# Mutating a nanobody against a histone acetyltransferase

Target, a histone acetyltransferase: MKVNIADLHPTQLYLSEKKLQDIQMLYQSAETNQVDPISILAFGDCLLITDGHHRAYQALLAGRDTISAEWDRDGGDELYHLYAQACEERKIYSVFDLEDRILAQDGYEAKWYNWCDGFNQAATLLLKR

Starting nanobody, numbered sequentially along its chain: QVQLVESGGGLVQAGGSLRLSCAASGLTFRFSPLGWFRQAPGKEREFVAAIRPTGRTDYADSVKGRFTISRDNSKNTQYLQMNSLKPEDTAVYYCAAKPYGVISSADSVDYWGQGTQVTVSS

Here is the predicted structure of the unmutated complex.
Amino acid sequence: MKVNIADLHPTQLYLSEKKLQDIQMLYQSAETNQVDPISILAFGDCLLITDGHHRAYQALLAGRDTISAEWDRDGGDELYHLYAQACEERKIYSVFDLEDRILAQDGYEAKWYNWCDGFNQAATLLLKR
Amino acid sequence: QVQLVESGGGLVQAGGSLRLSCAASGLTFRFSPLGWFRQAPGKEREFVAAIRPTGRTDYADSVKGRFTISRDNSKNTQYLQMNSLKPEDTAVYYCAAKPYGVISSADSVDYWGQGTQVTVSS
Repeated sequence: MKVNIADLHPTQLYLSEKKLQDIQMLYQSAETNQVDPISILAFGDCLLITDGHHRAYQALLAGRDTISAEWDRDGGDELYHLYAQACEERKIYSVFDLEDRILAQDGYEAKWYNWCDGFNQAATLLLKR
Repeated sequence: QVQLVESGGGLVQAGGSLRLSCAASGLTFRFSPLGWFRQAPGKEREFVAAIRPTGRTDYADSVKGRFTISRDNSKNTQYLQMNSLKPEDTAVYYCAAKPYGVISSADSVDYWGQGTQVTVSS
């Protein structure tokens, strides 16, 4: 289905410049306009991105109003809500708000992956599963 | 430091079976979606299968009914059981993971294994 990019709420604090470049090259492929649908979850008036932040950002840069999406049928996972809250605490409410958070791949790995590891370990204590 | 180590690849005759394993370390395994991709010579790396923390699975159409992905959280290991193998399945198979979320395409993946060769002969 198609969703408005403006309705998307991130669950990531950073984007990888390398991943964005790889997706940009896919959009420039002459014979295909096919990009895999992003994965989303309903969240109040918003749609949480559960996969595909880089695809959504490239669509925004390409001047698109909409992107193809599929529902995350396992939805309702509290972990996604915790990641969304982490974004809001840093004033990240939309895909556009990621414009100042694009990192070279080594910085993305150093900041984002390490943050996720610590965050997930803390979430293990909170979610008791 | 996240590490993904594949094993179980090899040479097999068409119609045969192989079981791939991927042992993971350095991540919170029970929250991590896991998957398998493959790359044949001269082709793009393509999605094969994914398994979510909940156990829900997704498969490429070309492998549905023949391949089964599974996970064992007590061993921090995922598996790909490959049955009824065809020469078209010949590729390097890569273990894939990310810290949370869903694996739907190559850009979803944050951690890759080194790959294991699967060769299916006629």

All structures and binding effects here come from computation, and only experiments could confirm them.

## The CDR1 and CDR2 edges

What does R30E do in the nanobody's CDR1?

Predicted affinity rises. R30 lies against the target's R129, whereas E30 only grazes target T124. The gain plausibly comes from removing a positive charge near target K128 and R129. R30E enters the baseline.

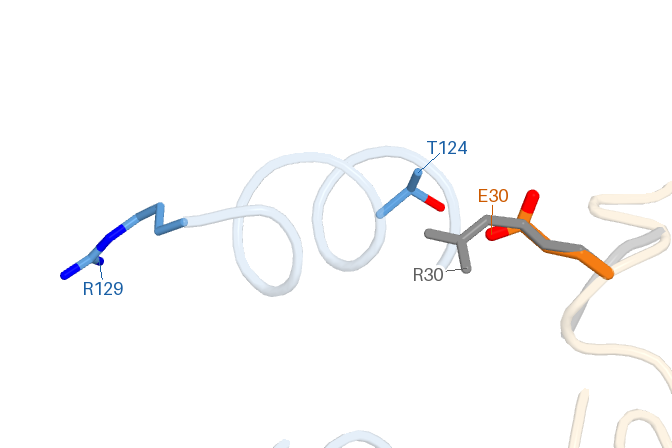
R30E near target T124 and R129, with the old side chain gray, the new one orange and target residues blue. Only one of the repeated predictions is pictured each time, with dashes for its possible hydrogen bonds; only those that persist from model to model count as bonds in the text.

How does R56Y fare in CDR2?

Predicted affinity holds steady. R56 rests on target D74, and tyrosine covers both R73 and D74. Elsewhere, two polar contacts form, including a salt bridge from binder D58 to target R73, while binder F31 and V102 lose some packing. These changes may cancel out, and the baseline keeps R56.

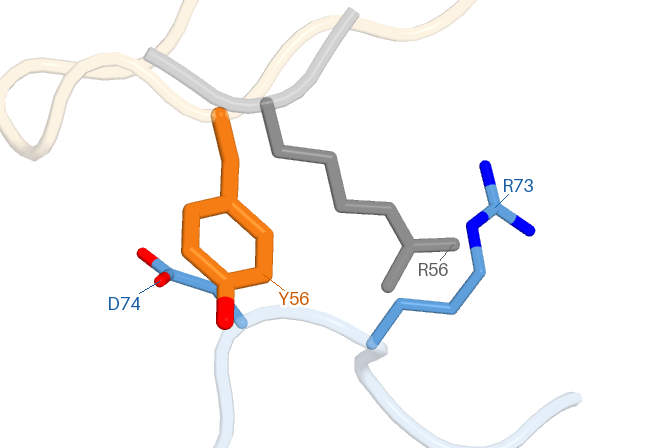
R56Y beside target R73 and D74.

## CDR3 and the CDR1 rim

What follows from Y100W in CDR3?

The nanobody is predicted to bind worse. Y100 sits among target T11, Y80, Y83 and W112 and hydrogen-bonds to the T11 backbone. Tryptophan keeps Y80 and Y83 but trades T11 and W112 for L79 and N120. Binder F31 loses contact with target L79 and A123, suggesting that the larger ring crowds its neighbors.

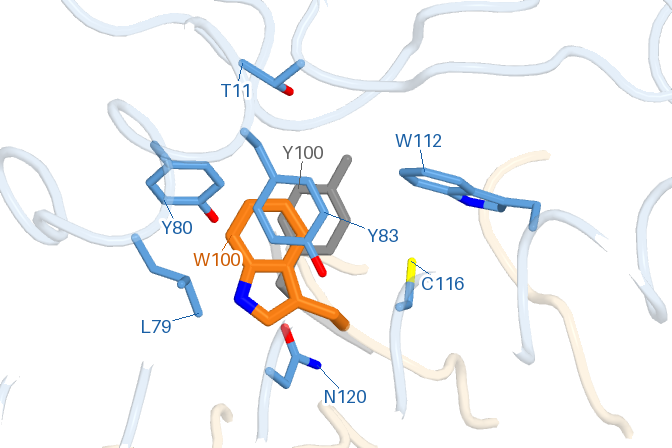
Y100W among target T11, L79, Y80, Y83, W112 and N120.

What about S104K, farther along CDR3?

Predicted affinity falls. S104 hydrogen-bonds to target D51 and R55, while lysine reaches to S39 and forms a salt bridge with E70. The new bonds apparently cannot repay the loss of the old ones and of binder V102's packing on target S39 and D51.

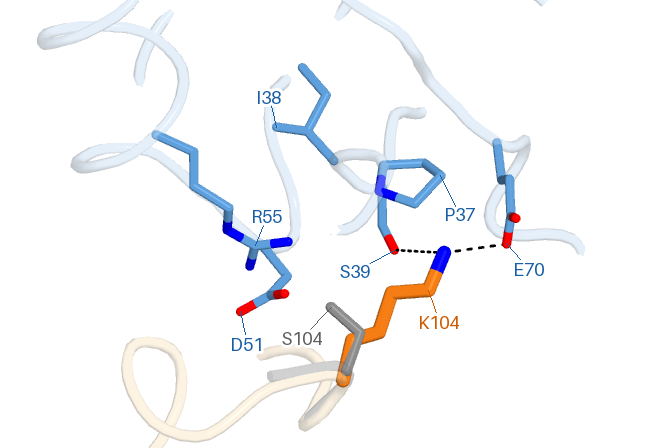
S104K with target S39, D51, R55 and E70.

Back in CDR1, what is the effect of E30Y?

Predicted affinity falls sharply, and the complex cannot be modelled with confidence. E30 only brushes target T124, so its contacts do not explain the drop. An acid may simply suit this positively charged rim better than a bulky ring.

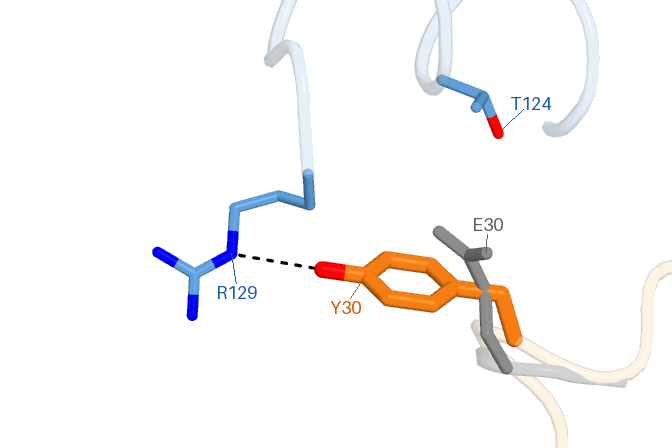
E30Y near target T124 and R129.

Where does S104P leave the design?

It is predicted to bind far worse. Proline touches target D51 but has neither a hydroxyl nor a backbone NH to maintain serine's bonds to D51 and R55. Binder V102 and S105 also lose contacts, so the rigid ring may distort this stretch of CDR3.

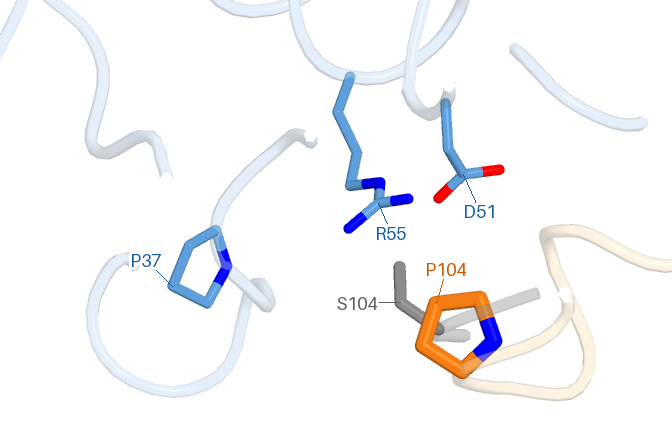
S104P beside target P37, D51 and R55.

What happens with Y100I?

Predicted affinity is about the same. Isoleucine gives up target T11 and W112 but packs against L79, Y80 and Y83. Hydrophobic contact appears sufficient here, which points to size or shape as tryptophan's problem. Y100 stays in the baseline.

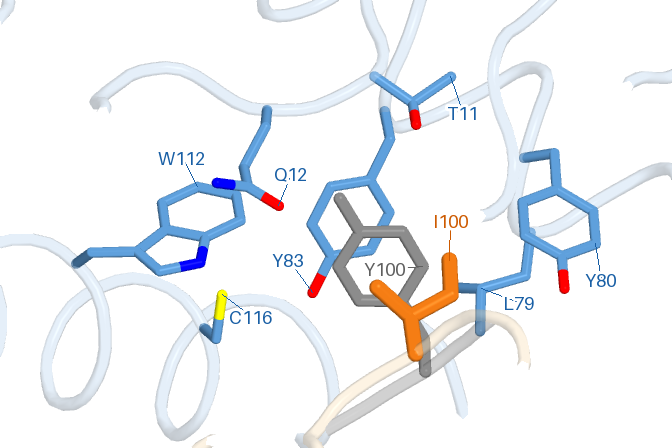
Y100I among target T11, L79, Y80, Y83 and W112.

How does CDR3 respond to I103S?

Predicted binding is much worse, with no reliable placement on the target. I103 makes only glancing contact with target D51, too little to explain this. Its hydrophobic bulk may support the loop's shape or fill space that serine leaves empty.

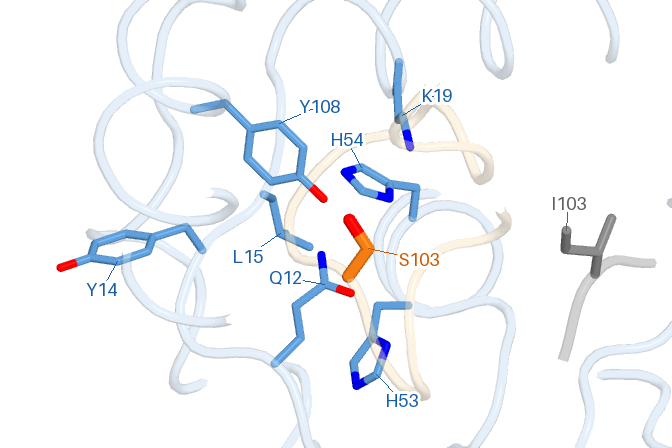
I103S laid onto the earlier design's pose, near target Q12, Y14, L15, H53 and H54.

And V102F, next door?

Predicted affinity drops steeply. Valine packs on target S39 and D51 and forms a backbone hydrogen bond with T50. Phenylalanine touches all three but loses that bond, and the bonds from binder G101 to target Y80 and binder S108 to target R55 also disappear. The ring probably pushes the loop out of position.

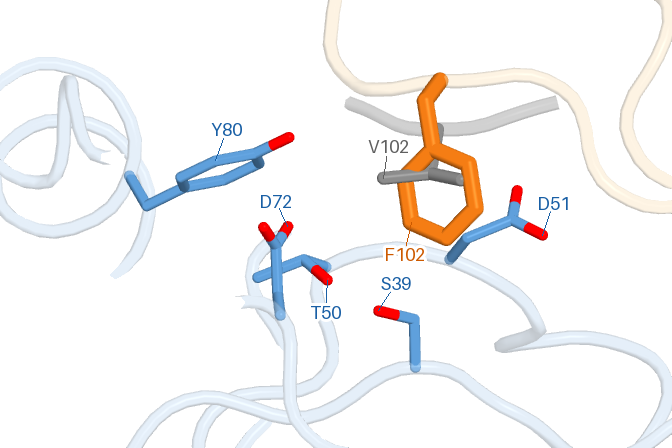
V102F against target S39, T50, D51 and Y80.

## The CDR2 patch and the hydrophobic contacts

What comes of R52S in CDR2?

The nanobody is predicted to bind better. R52 forms a salt bridge with target D72 and rests on D74. Serine hydrogen-bonds to D74 instead, and binder R56 now packs against target R73. A short polar side chain may let CDR2 settle more closely, outweighing the lost bridge. The baseline now carries R30E and R52S.

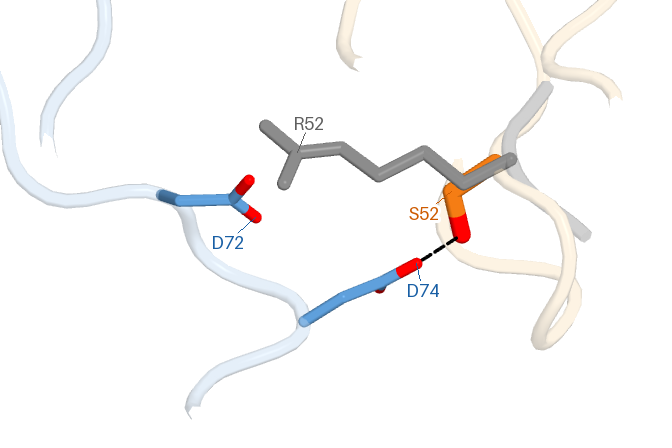
R52S beside target D72 and D74.

With S52 in place, what does Y100W do?

Predicted affinity falls again. Tryptophan touches target T11, L79, Y80 and Y83, but loses tyrosine's hydrogen bonds to T11 and its packing on W112. Binder G101 also loses its bond to target Y80. The ring seems too large in either background.

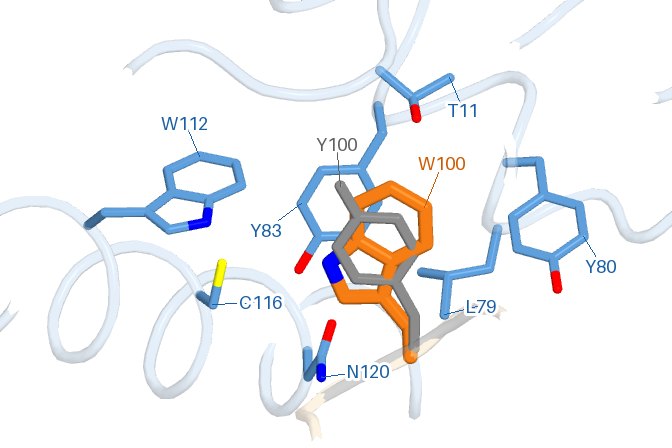
Y100W among target T11, L79, Y80, Y83 and W112.

What is the result of D110L, late in CDR3?

The design is predicted to bind much worse. D110 forms a salt bridge with target K19 and a backbone hydrogen bond to Y113, and leucine retains only the packing on Y113. Binder V102 and T54 lose contacts too, suggesting that the charge pair helps position the whole nanobody.

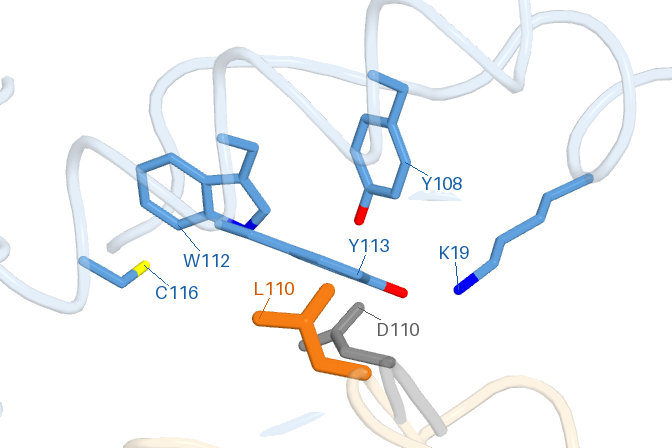
D110L near target K19 and Y113.

How does F31N play out in CDR1?

Predicted affinity declines. F31 spreads over target L79, N120, A123 and T124, whereas asparagine offers a hydrogen bond to T124. Even with small gains elsewhere, a polar bond seems a poor substitute for covering this partly hydrophobic helical surface.

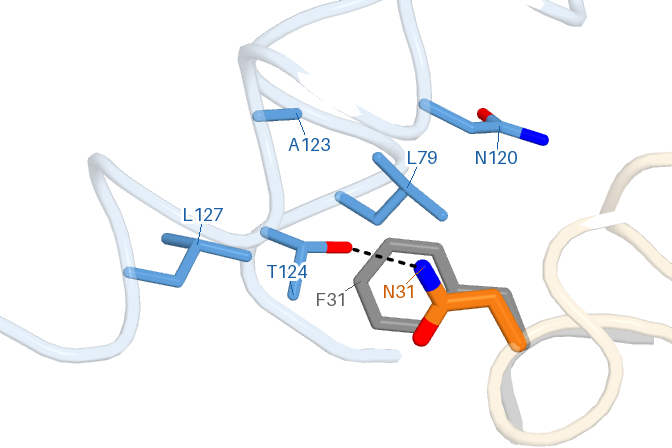
F31N against target L79, N120, A123 and T124.

## The contacts around target D51, N120 and R73

What does S104N bring to CDR3?

Predicted affinity barely moves. Asparagine keeps the hydrogen bond to target R55 and swaps D51 for the backbone of P37, while binder V102 loses its bond to target T50. Unlike lysine or proline, this small, neutral, polar residue seems able to stand in for serine. The baseline retains S104.

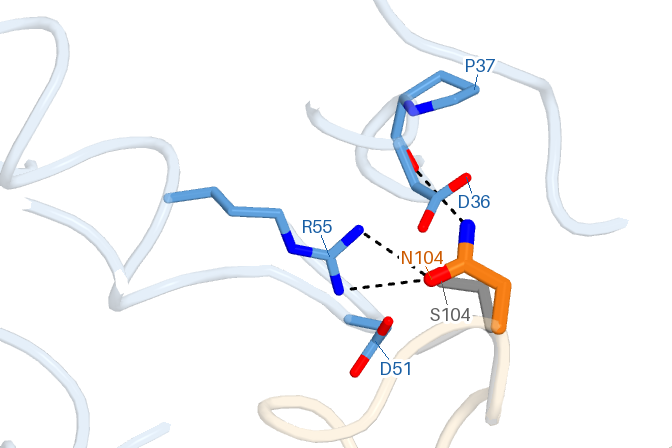
S104N with target P37, D51 and R55.

What about P99G, early in the same loop?

Predicted binding is essentially unchanged. Glycine loses proline's packing on target C116 but preserves the backbone bond to N120. Binder Y100 loses some contact with target T11, perhaps offset by gains such as a salt bridge from binder E30 to target K128. P99 stays.

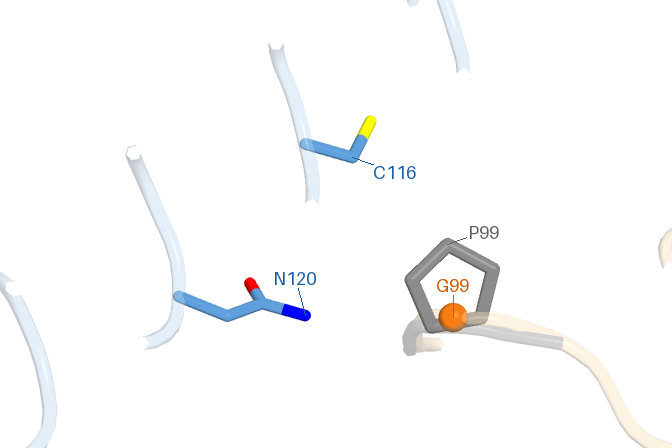
P99G beside target C116 and N120.

How does D58E fare in CDR2?

Predicted affinity stays level. D58 forms a salt bridge with target R73, while the longer glutamate finds no lasting partner. That bridge appears to contribute little, and the mutation is not carried forward.

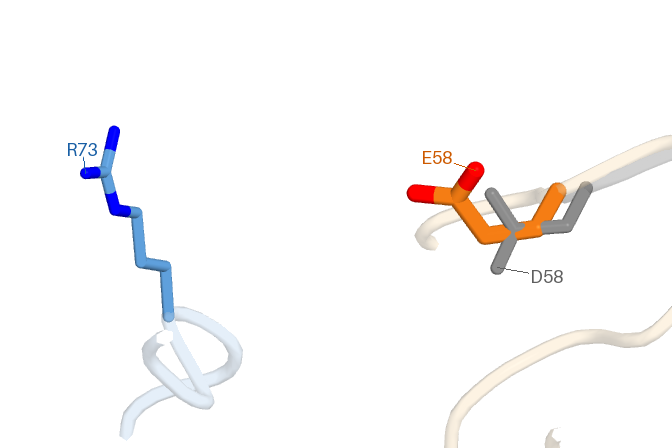
D58E near target R73.

What happens in CDR3 with S108K?

Predicted affinity plunges, and no dependable bound arrangement emerges. Binder S108 hydrogen-bonds to target D51 and R55. Lysine probably fails to fit that space and would bring a positive charge close to R55.

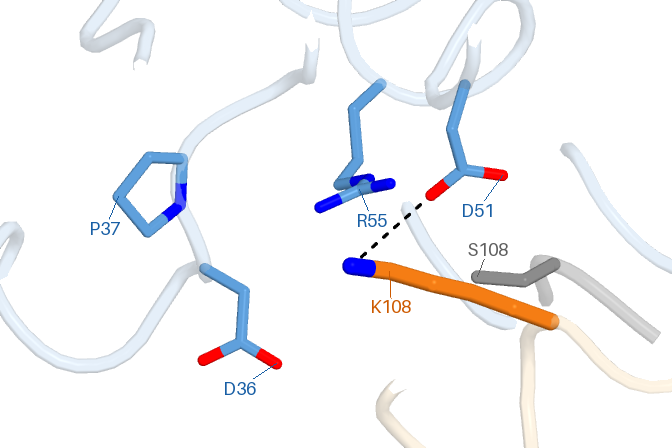
S108K near target D51 and R55.

What does R56Y do in a baseline carrying S52?

Predicted affinity rises. Here R56 forms a salt bridge with target D74 but also lies close to the like-charged R73. Tyrosine packs on both without that repulsion, and binder T57 gains a backbone hydrogen bond to target R73. The same mutation made no clear difference alongside R52, so its benefit appears to depend on R52S. It joins the baseline.

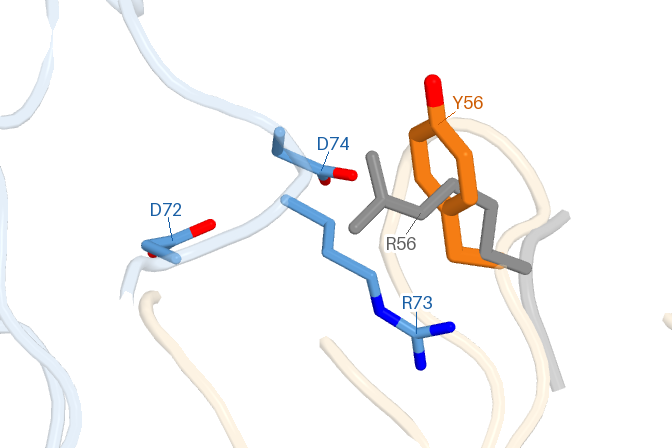
R56Y beside target D72, R73 and D74.

## What the target wants

The best design combines R30E, R52S and R56Y. It is predicted to bind far better than the starting nanobody, with a confidently modelled interface in which binder E30 pairs with target K128.

Its sequence: QVQLVESGGGLVQAGGSLRLSCAASGLTFEFSPLGWFRQAPGKEREFVAAISPTGYTDYADSVKGRFTISRDNSKNTQYLQMNSLKPEDTAVYYCAAKPYGVISSADSVDYWGQGTQVTVSS

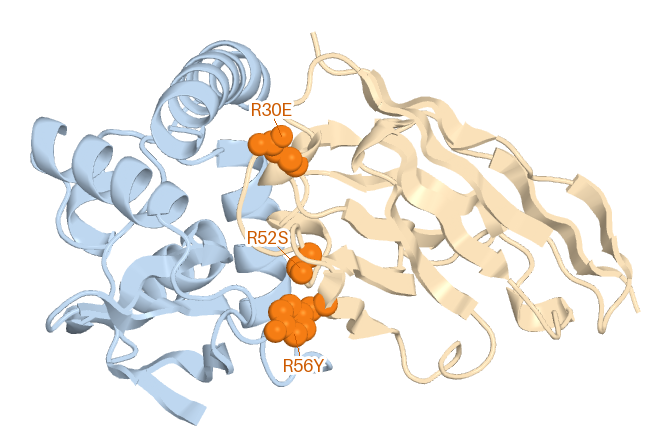
The whole final complex, with the target pale blue, the binder pale orange and side chains that differ from the start as orange spheres.

CDR3 carries most of the interface, and the predictions favor preserving it. Binder position 100 suits tyrosine or isoleucine against target Y80 and Y83. Position 102 favors compact valine beside target T50 and D51, and 103 favors hydrophobic isoleucine. Around target D51 and R55, the preference is for small polar residues: serine or asparagine at binder 104, and serine at binder 108. Binder D110 supplies the acid for target K19.

In CDR1, the predictions favor an acid at 30, facing target K128, and phenylalanine at 31, covering target L79 and A123. In CDR2, they favor serine at 52 together with tyrosine at 56, against target R73 and D74.

They argue against large rings at binder positions 30 and 102, tryptophan at 100, lysine at 104 or 108, and proline at 104. Small polar replacements for F31 or I103 and removal of the charge at 110 are also predicted to weaken binding.